Student: What is the target?

Tutor: A response regulator receiver protein from Natrialbaceae, possibly just one domain of it.

Student: And the site?

Tutor: It spans helices, strands and connecting loops toward the C-terminal end. Every binding effect we discuss comes from structure prediction, not laboratory measurement.

Student: The target sequence is: MSDPTYVGDILLIEDNPGDVRLTHEMFTEAGMYGTHYVANDGDDAVDFLHRRGDYGDAPRPNLILLDWYFPNTSGRTVLQAIKRDASLQHIPVVVLTGVLSEFHDLQSEQPGADAYVLKPIEPADLRRIVDEFSLGQELV

The starting nanobody is: QVQLQESGGGLVQAGGSLRLSCAASGNISSGDPMGWYRQAPGKEREFVAAITKDGDTYYADSVKGRFTISRDNAKNTVYLQMNSLKPEDTAVYYCASLMIPYWGQGTQVTVSS

Predicted complex (target, then binder):
């Protein structure tokens, strides 16, 4: 049995409740512990990250999972808002997409995301991400 | 980090075949999704083929039926079999890791008419 890994505060930007639930389950299956925050659209995500409105006490997340498609605000707009802000640009952003063919378009974005994952995200993807970006601590 | 090394490029006559290889090293999972891209002089880099961790494949329309992507997870290597080559296939071919973007240095493929 793998030791649990603490990954801190996680912001999931996702409008589909089923995908939110599945993502939480995949963290659990991967043995990854943390506080999960959910933003259901891009404007809400930007408010969270800038601690606006009801988010005055919001933490800075250690990891952002960004579903590329959601209503009202494109994933591109959110990605740009994060990466063009000096106080946020260090936070790893993982873009989630439903189709493999979109990877080349996504990777042409400037600035780009730190990683790109085909949905549904799986425990192996999470372990790879945590390792690549040095996010985890073992809990004793 | 991850290093990607392409090989197998060269000069070939139209109608011929080449097999490109991409050896991956470093912190890359043998199951990470991988792809091939190409860039002709004066043009933007374009997608050629991808293979997922589950072995599903996807191809650009311009190469479908002629090119085959495959992988050998034991060798951490991805291949592109290119058949029925055309002068329009002339380009530098790049291997790429798709999850966390790493790029190889490229291998030149030249198809003479």
């Amino acid at each position: 049995m793998s030791d649990p890994t603490y990954v801190g505060d996680i912001l999931l930007i996702e409008d589909n409740p089923g995908d939110v639930r599945l993502t939480h389950e995949m963290f659990t299956e991967a043995g990854m512990y943390g506080t999960h925050y959910v933003a259901n659209d891009g404007d809400d995500a930007v408010d969270f990250l800038h601690r606006r409105g009801d988010y005055g006490d919001a933490p800075r997340p250690n990891l952002i999972l960004l579903d590329w498609y959601f209503p009202n605000t494109s994933g591109r707009t959110v990605l740009q808002a994060i990466k063009r802000d000096a106080s946020l640009q260090h936070i790893p952003v993982v873009v989630l997409t439903g189709v493999l063919s979109e990877f080349h378009d996504l990777q042409s974005e400037q600035p780009g995301a730190d990683a790109y994952v085909l949905k549904p995200i799986e425990p192996a993807d999470l372990r790879r991400i945590v390792d690549e970006f040095s996010l985890g601590q073992e809990l004793v | 980090q991850v290093q990607l090394q392409e090989s197998g490029g060269g000069l070939v006559q139209a109608g011929g075949s080449l097999r490109l290889s991409c050896a991956a090293s470093g912190n890359i999972s043998s199951g990470d999704p991988m792809g091939w891209y190409r860039q002709a002089p004066g043009k933007e880099r374009e997608f050629v083929a991808a293979i997922t961790k589950d072995g599903d494949t996807y191809y650009a329309d311009s190469v479908k039926g002629r090119f085959t992507i495959s992988r050998d997870n034991a060798k951490n290597t991805v291949y592109l079999q290119m058949n029925s080559l055309k002068p329009e296939d002339t380009a530098v071919y790049y291997c790429a890791s798709l999850m966390i973007p790493y790029w190889g240095q490229g291998t030149q493929v030249t198809v003479s008419s």

Numbering is sequential along each chain, with no antibody scheme, and edits are always to the binder. What do N27K, L98V and I100V do together?

Tutor: The mutant underperforms badly in silico, with no reliable pose. In the parent sequence, Asn27 in CDR1 makes a backbone hydrogen bond to target Arg128. In CDR3, Leu98 rests on target Phe103, and Ile100 on target Arg128 and Glu132. Shorter valines may fill these spots poorly, but no edit is isolated.

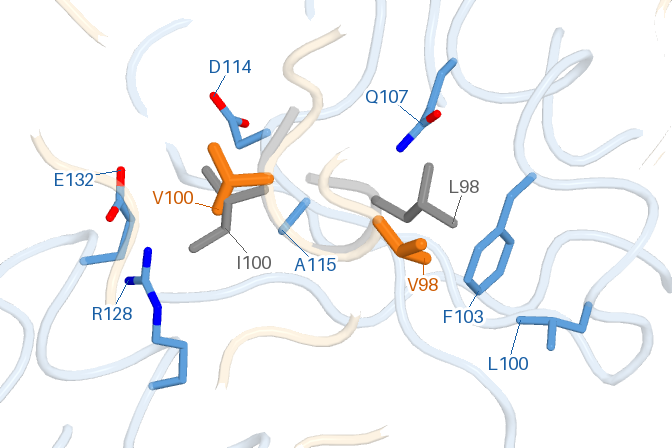
L98V and I100V near target Phe103, Arg128 and Glu132, with old side chains gray, new ones orange and target residues blue. These views use one predicted model apiece and draw its polar contacts as dashes; the discussion ignores those that don't recur across predictions.

Student: What about S97D with L98K?

Tutor: The modelled interface deteriorates sharply, leaving the binder's placement uncertain. Ser97 only grazes target Gln107, while Leu98 lies against target Phe103. Two charges beside that hydrophobic contact may be costly to bury.

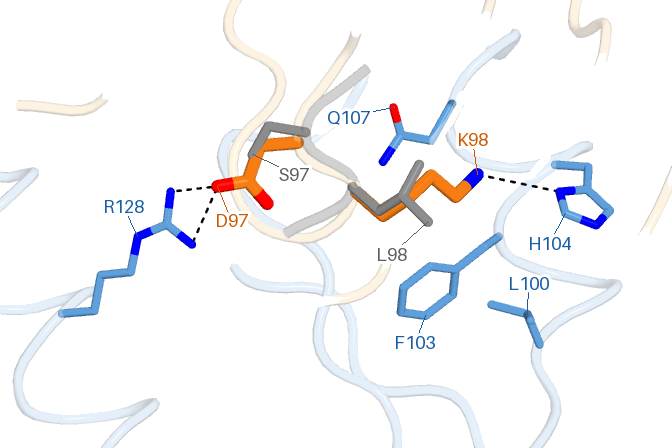
S97D and L98K near target Phe103, His104 and Gln107.

Student: And Y58H, P101S and Y102R?

Tutor: Predicted binding is about unchanged, so the parent sequence stays. In CDR2, His58 keeps the tyrosine's contacts with target Leu100 and Ser101. Binder residue 101 trades packing on target Tyr116 for a hydrogen bond to target Gln107. Arg102 turns a hydrogen bond with target Glu132 into a salt bridge, while Ile100 loses target Arg128. Gains and losses may cancel.

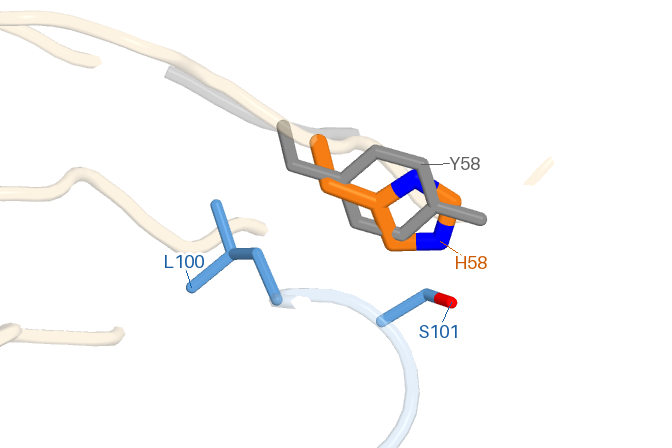
Y58H beside target Leu100 and Ser101.

Student: How does Y58R with I100L fare?

Tutor: It underperforms in silico, and no dependable pose emerges. Arginine brings positive charge where Tyr58 meets target Leu100 and Ser101, and leucine reshapes the contact with target Arg128 and Glu132. Either could be responsible.

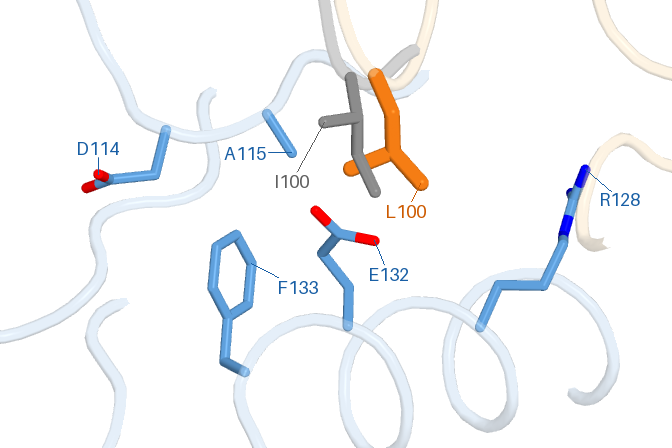
I100L near target Arg128, Glu132 and Phe133.

Student: Y58K with M99V?

Tutor: This is predicted to weaken binding greatly, and the pose becomes uncertain. Met99 pairs its backbone with target Tyr116 and reaches target Val117, Asp125, Arg128 and Ile129. Valine probably cannot span that surface, though another positive charge at binder position 58 may also matter.

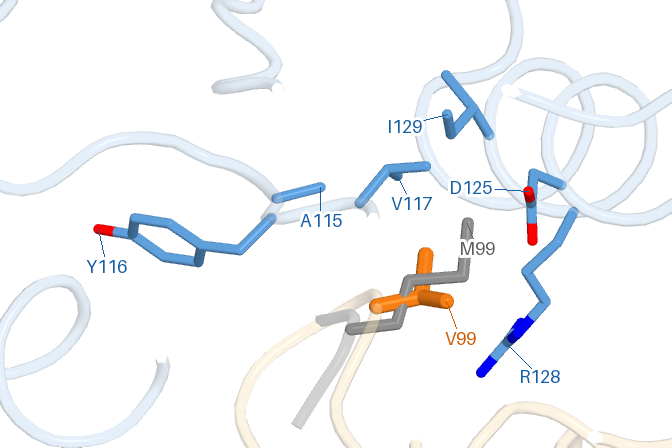
M99V near target Tyr116, Val117, Asp125 and Arg128.

Student: What happens with L98I and P101V?

Tutor: The modelled interface deteriorates severely, with no convincing pose. Isoleucine branches closer to the backbone than leucine, perhaps fitting poorly against target Phe103. Valine removes the rigid proline resting on target Tyr116.

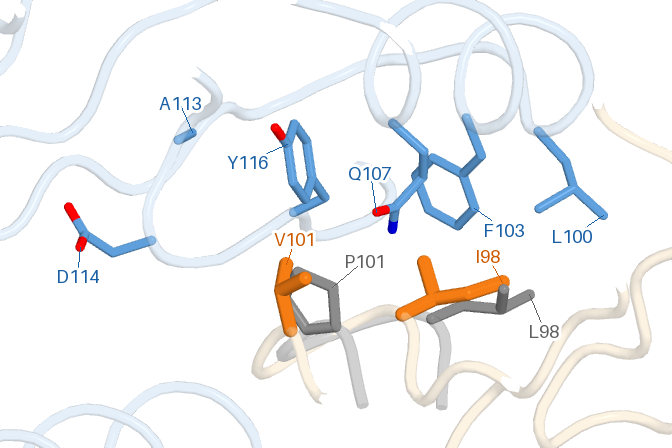
L98I and P101V near target Phe103 and Tyr116.

Student: And I100H alone?

Tutor: It underperforms by a wide margin in silico and has no trustworthy pose. Here the cause is a single edit. A polar ring presumably substitutes poorly for isoleucine against the carbon portions of target Arg128 and Glu132.

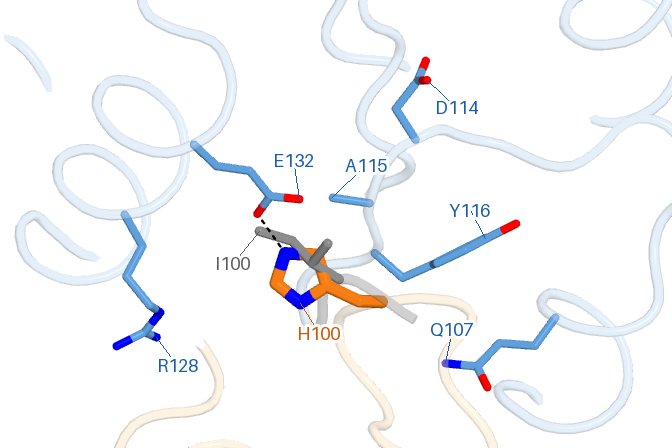
I100H near target Arg128 and Glu132.

Student: How about N27D, S29E and L98D?

Tutor: Predicted binding weakens greatly, and no pose is reliable. Asn27 and, marginally, Ser29 meet target Arg128, so acids might seem suitable. But Asp98 puts a charge where leucine covers target Phe103, which could outweigh any attraction.

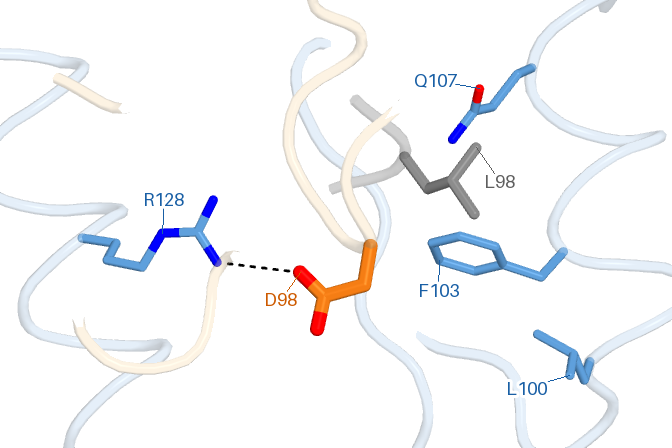
L98D near target Phe103 and Gln107.

Student: S29D, P101L and Y102M?

Tutor: The mutant underperforms heavily in silico, without a clear placement. Methionine lacks the hydroxyl of Tyr102, which hydrogen-bonds to target Glu132, and the proline on target Tyr116 is gone. The acid's share in CDR1 is unknown.

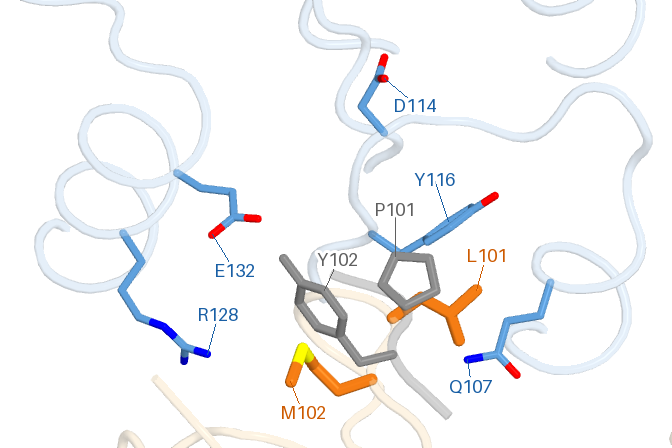
P101L and Y102M near target Tyr116 and Glu132.

Student: What do S97L, L98V and Y102L give?

Tutor: A large deterioration of the modelled interface, with no credible pose. Leu97 adds bulk near target Gln107, Val98 offers target Phe103 less surface, and Leu102's side chain cannot hydrogen-bond to target Glu132. Greater hydrophobicity alone seems insufficient.

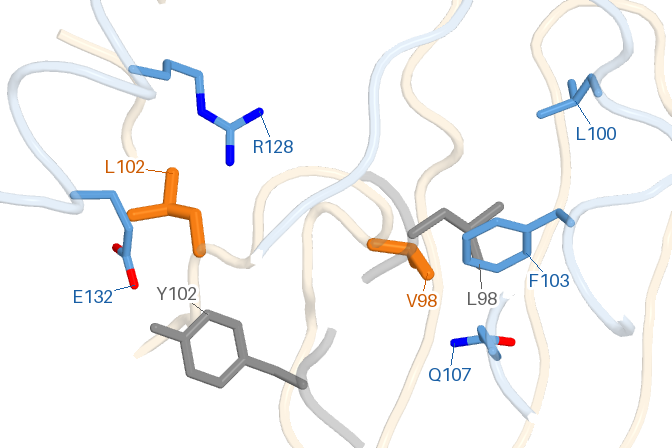
L98V and Y102L near target Phe103 and Glu132.

Student: And L98F with I100H?

Tutor: They are predicted to weaken binding drastically, leaving the pose unresolved. Since I100H does that alone, we learn little about phenylalanine against target Phe103.

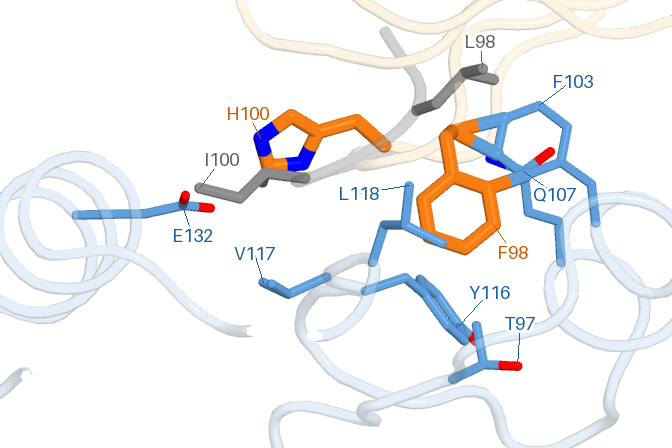
L98F and I100H near target Phe103, Tyr116 and Glu132.

Student: What about D32G with Y58S?

Tutor: This mutant outperforms in silico and becomes the parent sequence. In CDR1, Gly32 gives up a salt bridge to target Arg128, while Ser58 still touches target Leu100 and Ser101. The contacts don't explain the gain, although they suggest that binder position 58 needs no ring.

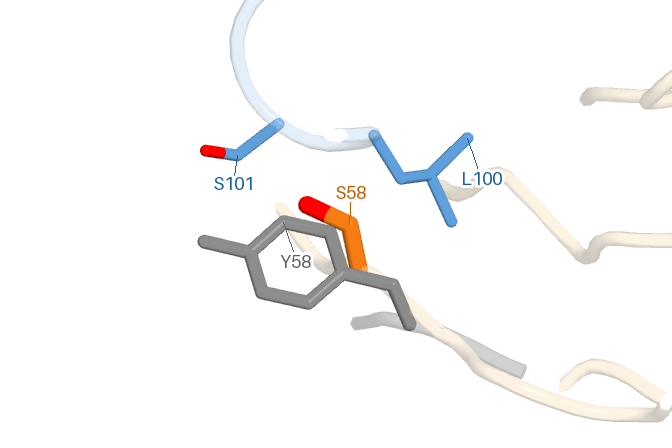
Y58S beside target Leu100 and Ser101.

Student: Then S58D?

Tutor: The modelled interface improves, and the edit is kept. Asp58 retains both contacts and adds packing and a hydrogen bond with target His104, a plausible source of the gain since carboxylates are good acceptors. Framework Tyr37 also bonds to that histidine's backbone, and Leu98 now packs against target Gln107, while Ala50 leaves target Leu100.

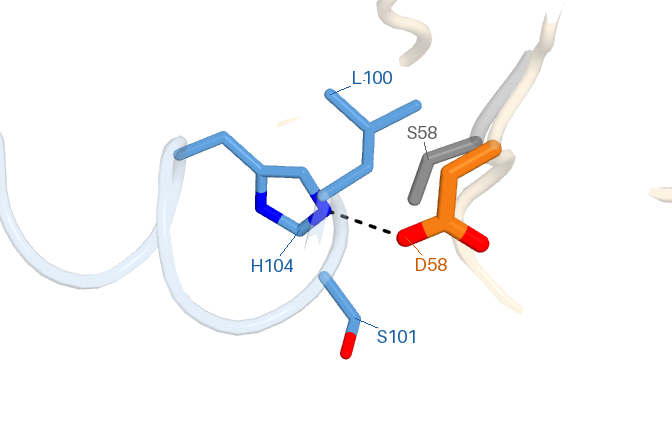
S58D beside target Leu100, Ser101 and His104.

Student: G32D with L98M?

Tutor: The pair is predicted to strengthen binding, and both carry forward. Asp32 restores the salt bridge to target Arg128. Met98 keeps leucine's contacts with target Phe103 and Gln107 and also reaches target His104, perhaps because it is unbranched and flexible. Binder Ile100 gains target Phe133, though Pro33 and Thr52 lose target Leu100. Neither edit can take sole credit.

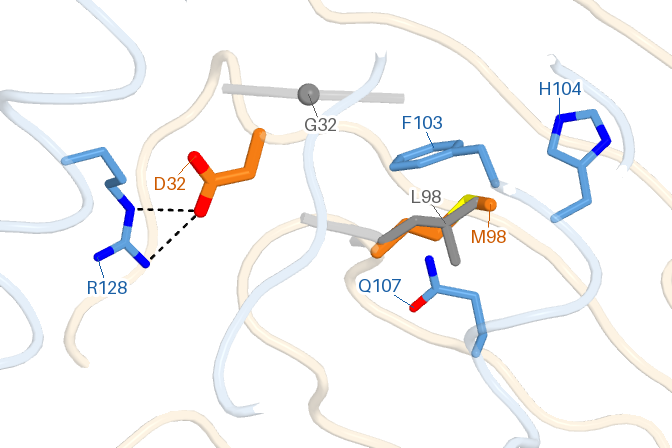
L98M and G32D near target Phe103, His104, Gln107 and Arg128.

Student: How do K53H, I100L and P101Q fare?

Tutor: They outperform in silico, giving a new parent sequence. The pose shifts, and His53 in CDR2 loses lysine's salt bridges to target Glu122 and Asp125. Binder Leu100 keeps target Glu132 and Phe133 and adds target Ala115, while Gln101 lies on target Gln107 instead of target Asp114 and Tyr116. Ser29 gains target Ala124 and Asp125, which may help compensate. I100L also appears in a weaker mutant, so context seems to matter.

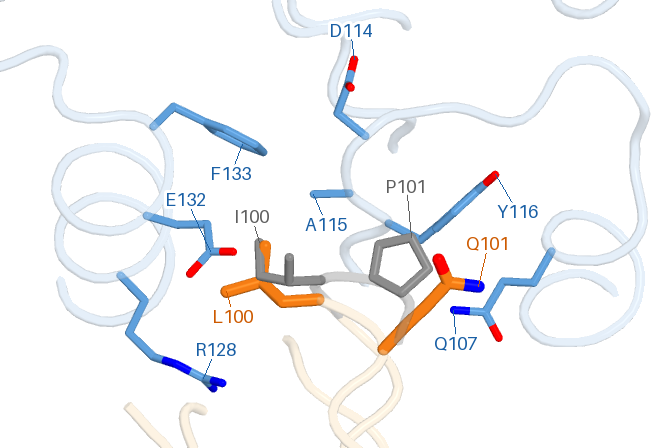
I100L and P101Q near target Gln107, Ala115, Glu132 and Phe133.

Student: And G31D with H53Y?

Tutor: The modelled interface deteriorates greatly, so neither is kept. Gly31 in CDR1 makes backbone hydrogen bonds to target Leu118 and Asp125. Asp31 loses them and sits near target Glu122 and Asp125, where like charges probably repel. Tyr53, like the histidine, makes no lasting contact.

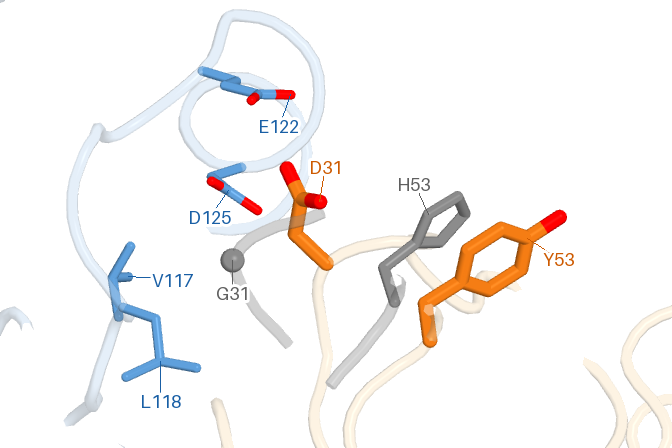
G31D and H53Y with target Leu118, Glu122 and Asp125.

Student: What about S29R and S30F?

Tutor: They are predicted to weaken binding and are dropped. Ser29 hydrogen-bonds to target Asp125 and Arg128, and Ser30 to target Glu122. Neither replacement holds a contact, and Gly31 loses its backbone bonds too. Bulky side chains seem to keep CDR1 from sitting close.

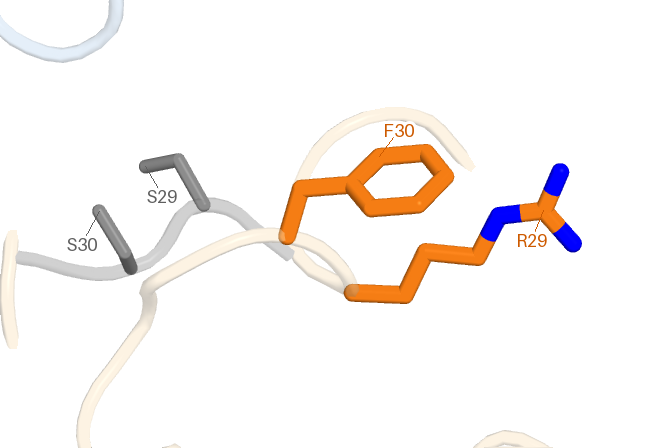
S29R and S30F, with the old binder laid onto the new pose and no target residue near enough to draw.

Student: And A50V?

Tutor: The modelled interface holds about level, so the parent sequence stays. Ala50 in CDR2 only brushes target Leu100, whereas valine packs against it and target His104. Gln101 gains a hydrogen bond to target Gln107, but Met98 loses its own, perhaps offsetting the benefit.

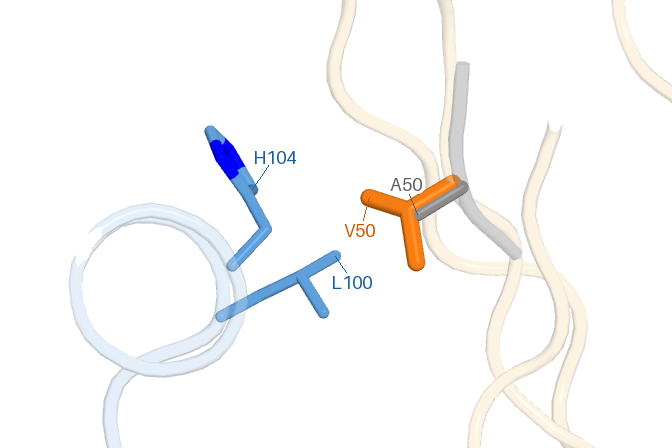
A50V beside target Leu100 and His104.

Student: Which design is best overall?

Tutor: The one carrying K53H, Y58D, L98M, I100L and P101Q, with Asp32 restored. It far outperforms the start in silico, and its interface is confidently predicted.

Its sequence is: QVQLQESGGGLVQAGGSLRLSCAASGNISSGDPMGWYRQAPGKEREFVAAITHDGDTDYADSVKGRFTISRDNAKNTVYLQMNSLKPEDTAVYYCASMMLQYWGQGTQVTVSS

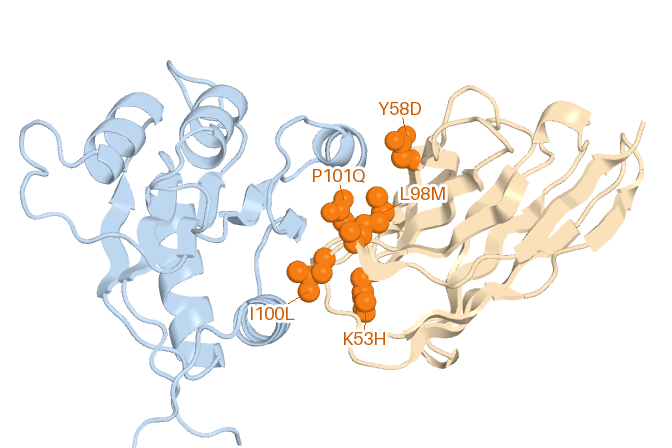
The final complex, with the target pale blue, the binder pale orange and side chains that differ from the start as orange spheres.

Student: So what does this target want from a binder?

Tutor: The predictions favor a CDR3 with Met98 against target Phe103 and His104, Met99 along the target strand at Tyr116 and Val117, and an aliphatic residue at binder position 100 against target Glu132 and Phe133. Tyr102 supplies a hydrogen-bond donor for target Glu132.

In CDR1, they favor small residues, Ser29, Ser30 and Gly31, bonding to target Leu118, Glu122 and Asp125, with Asp32 facing target Arg128. In CDR2, they favor Asp58 beside target His104.

They disfavor histidine at binder position 100. Less certainly, because the edits come in groups, they argue against charge or beta-branching at binder position 98, valine at 99, lysine or arginine at 58, bulk at 29 and 30, and an acid at 31.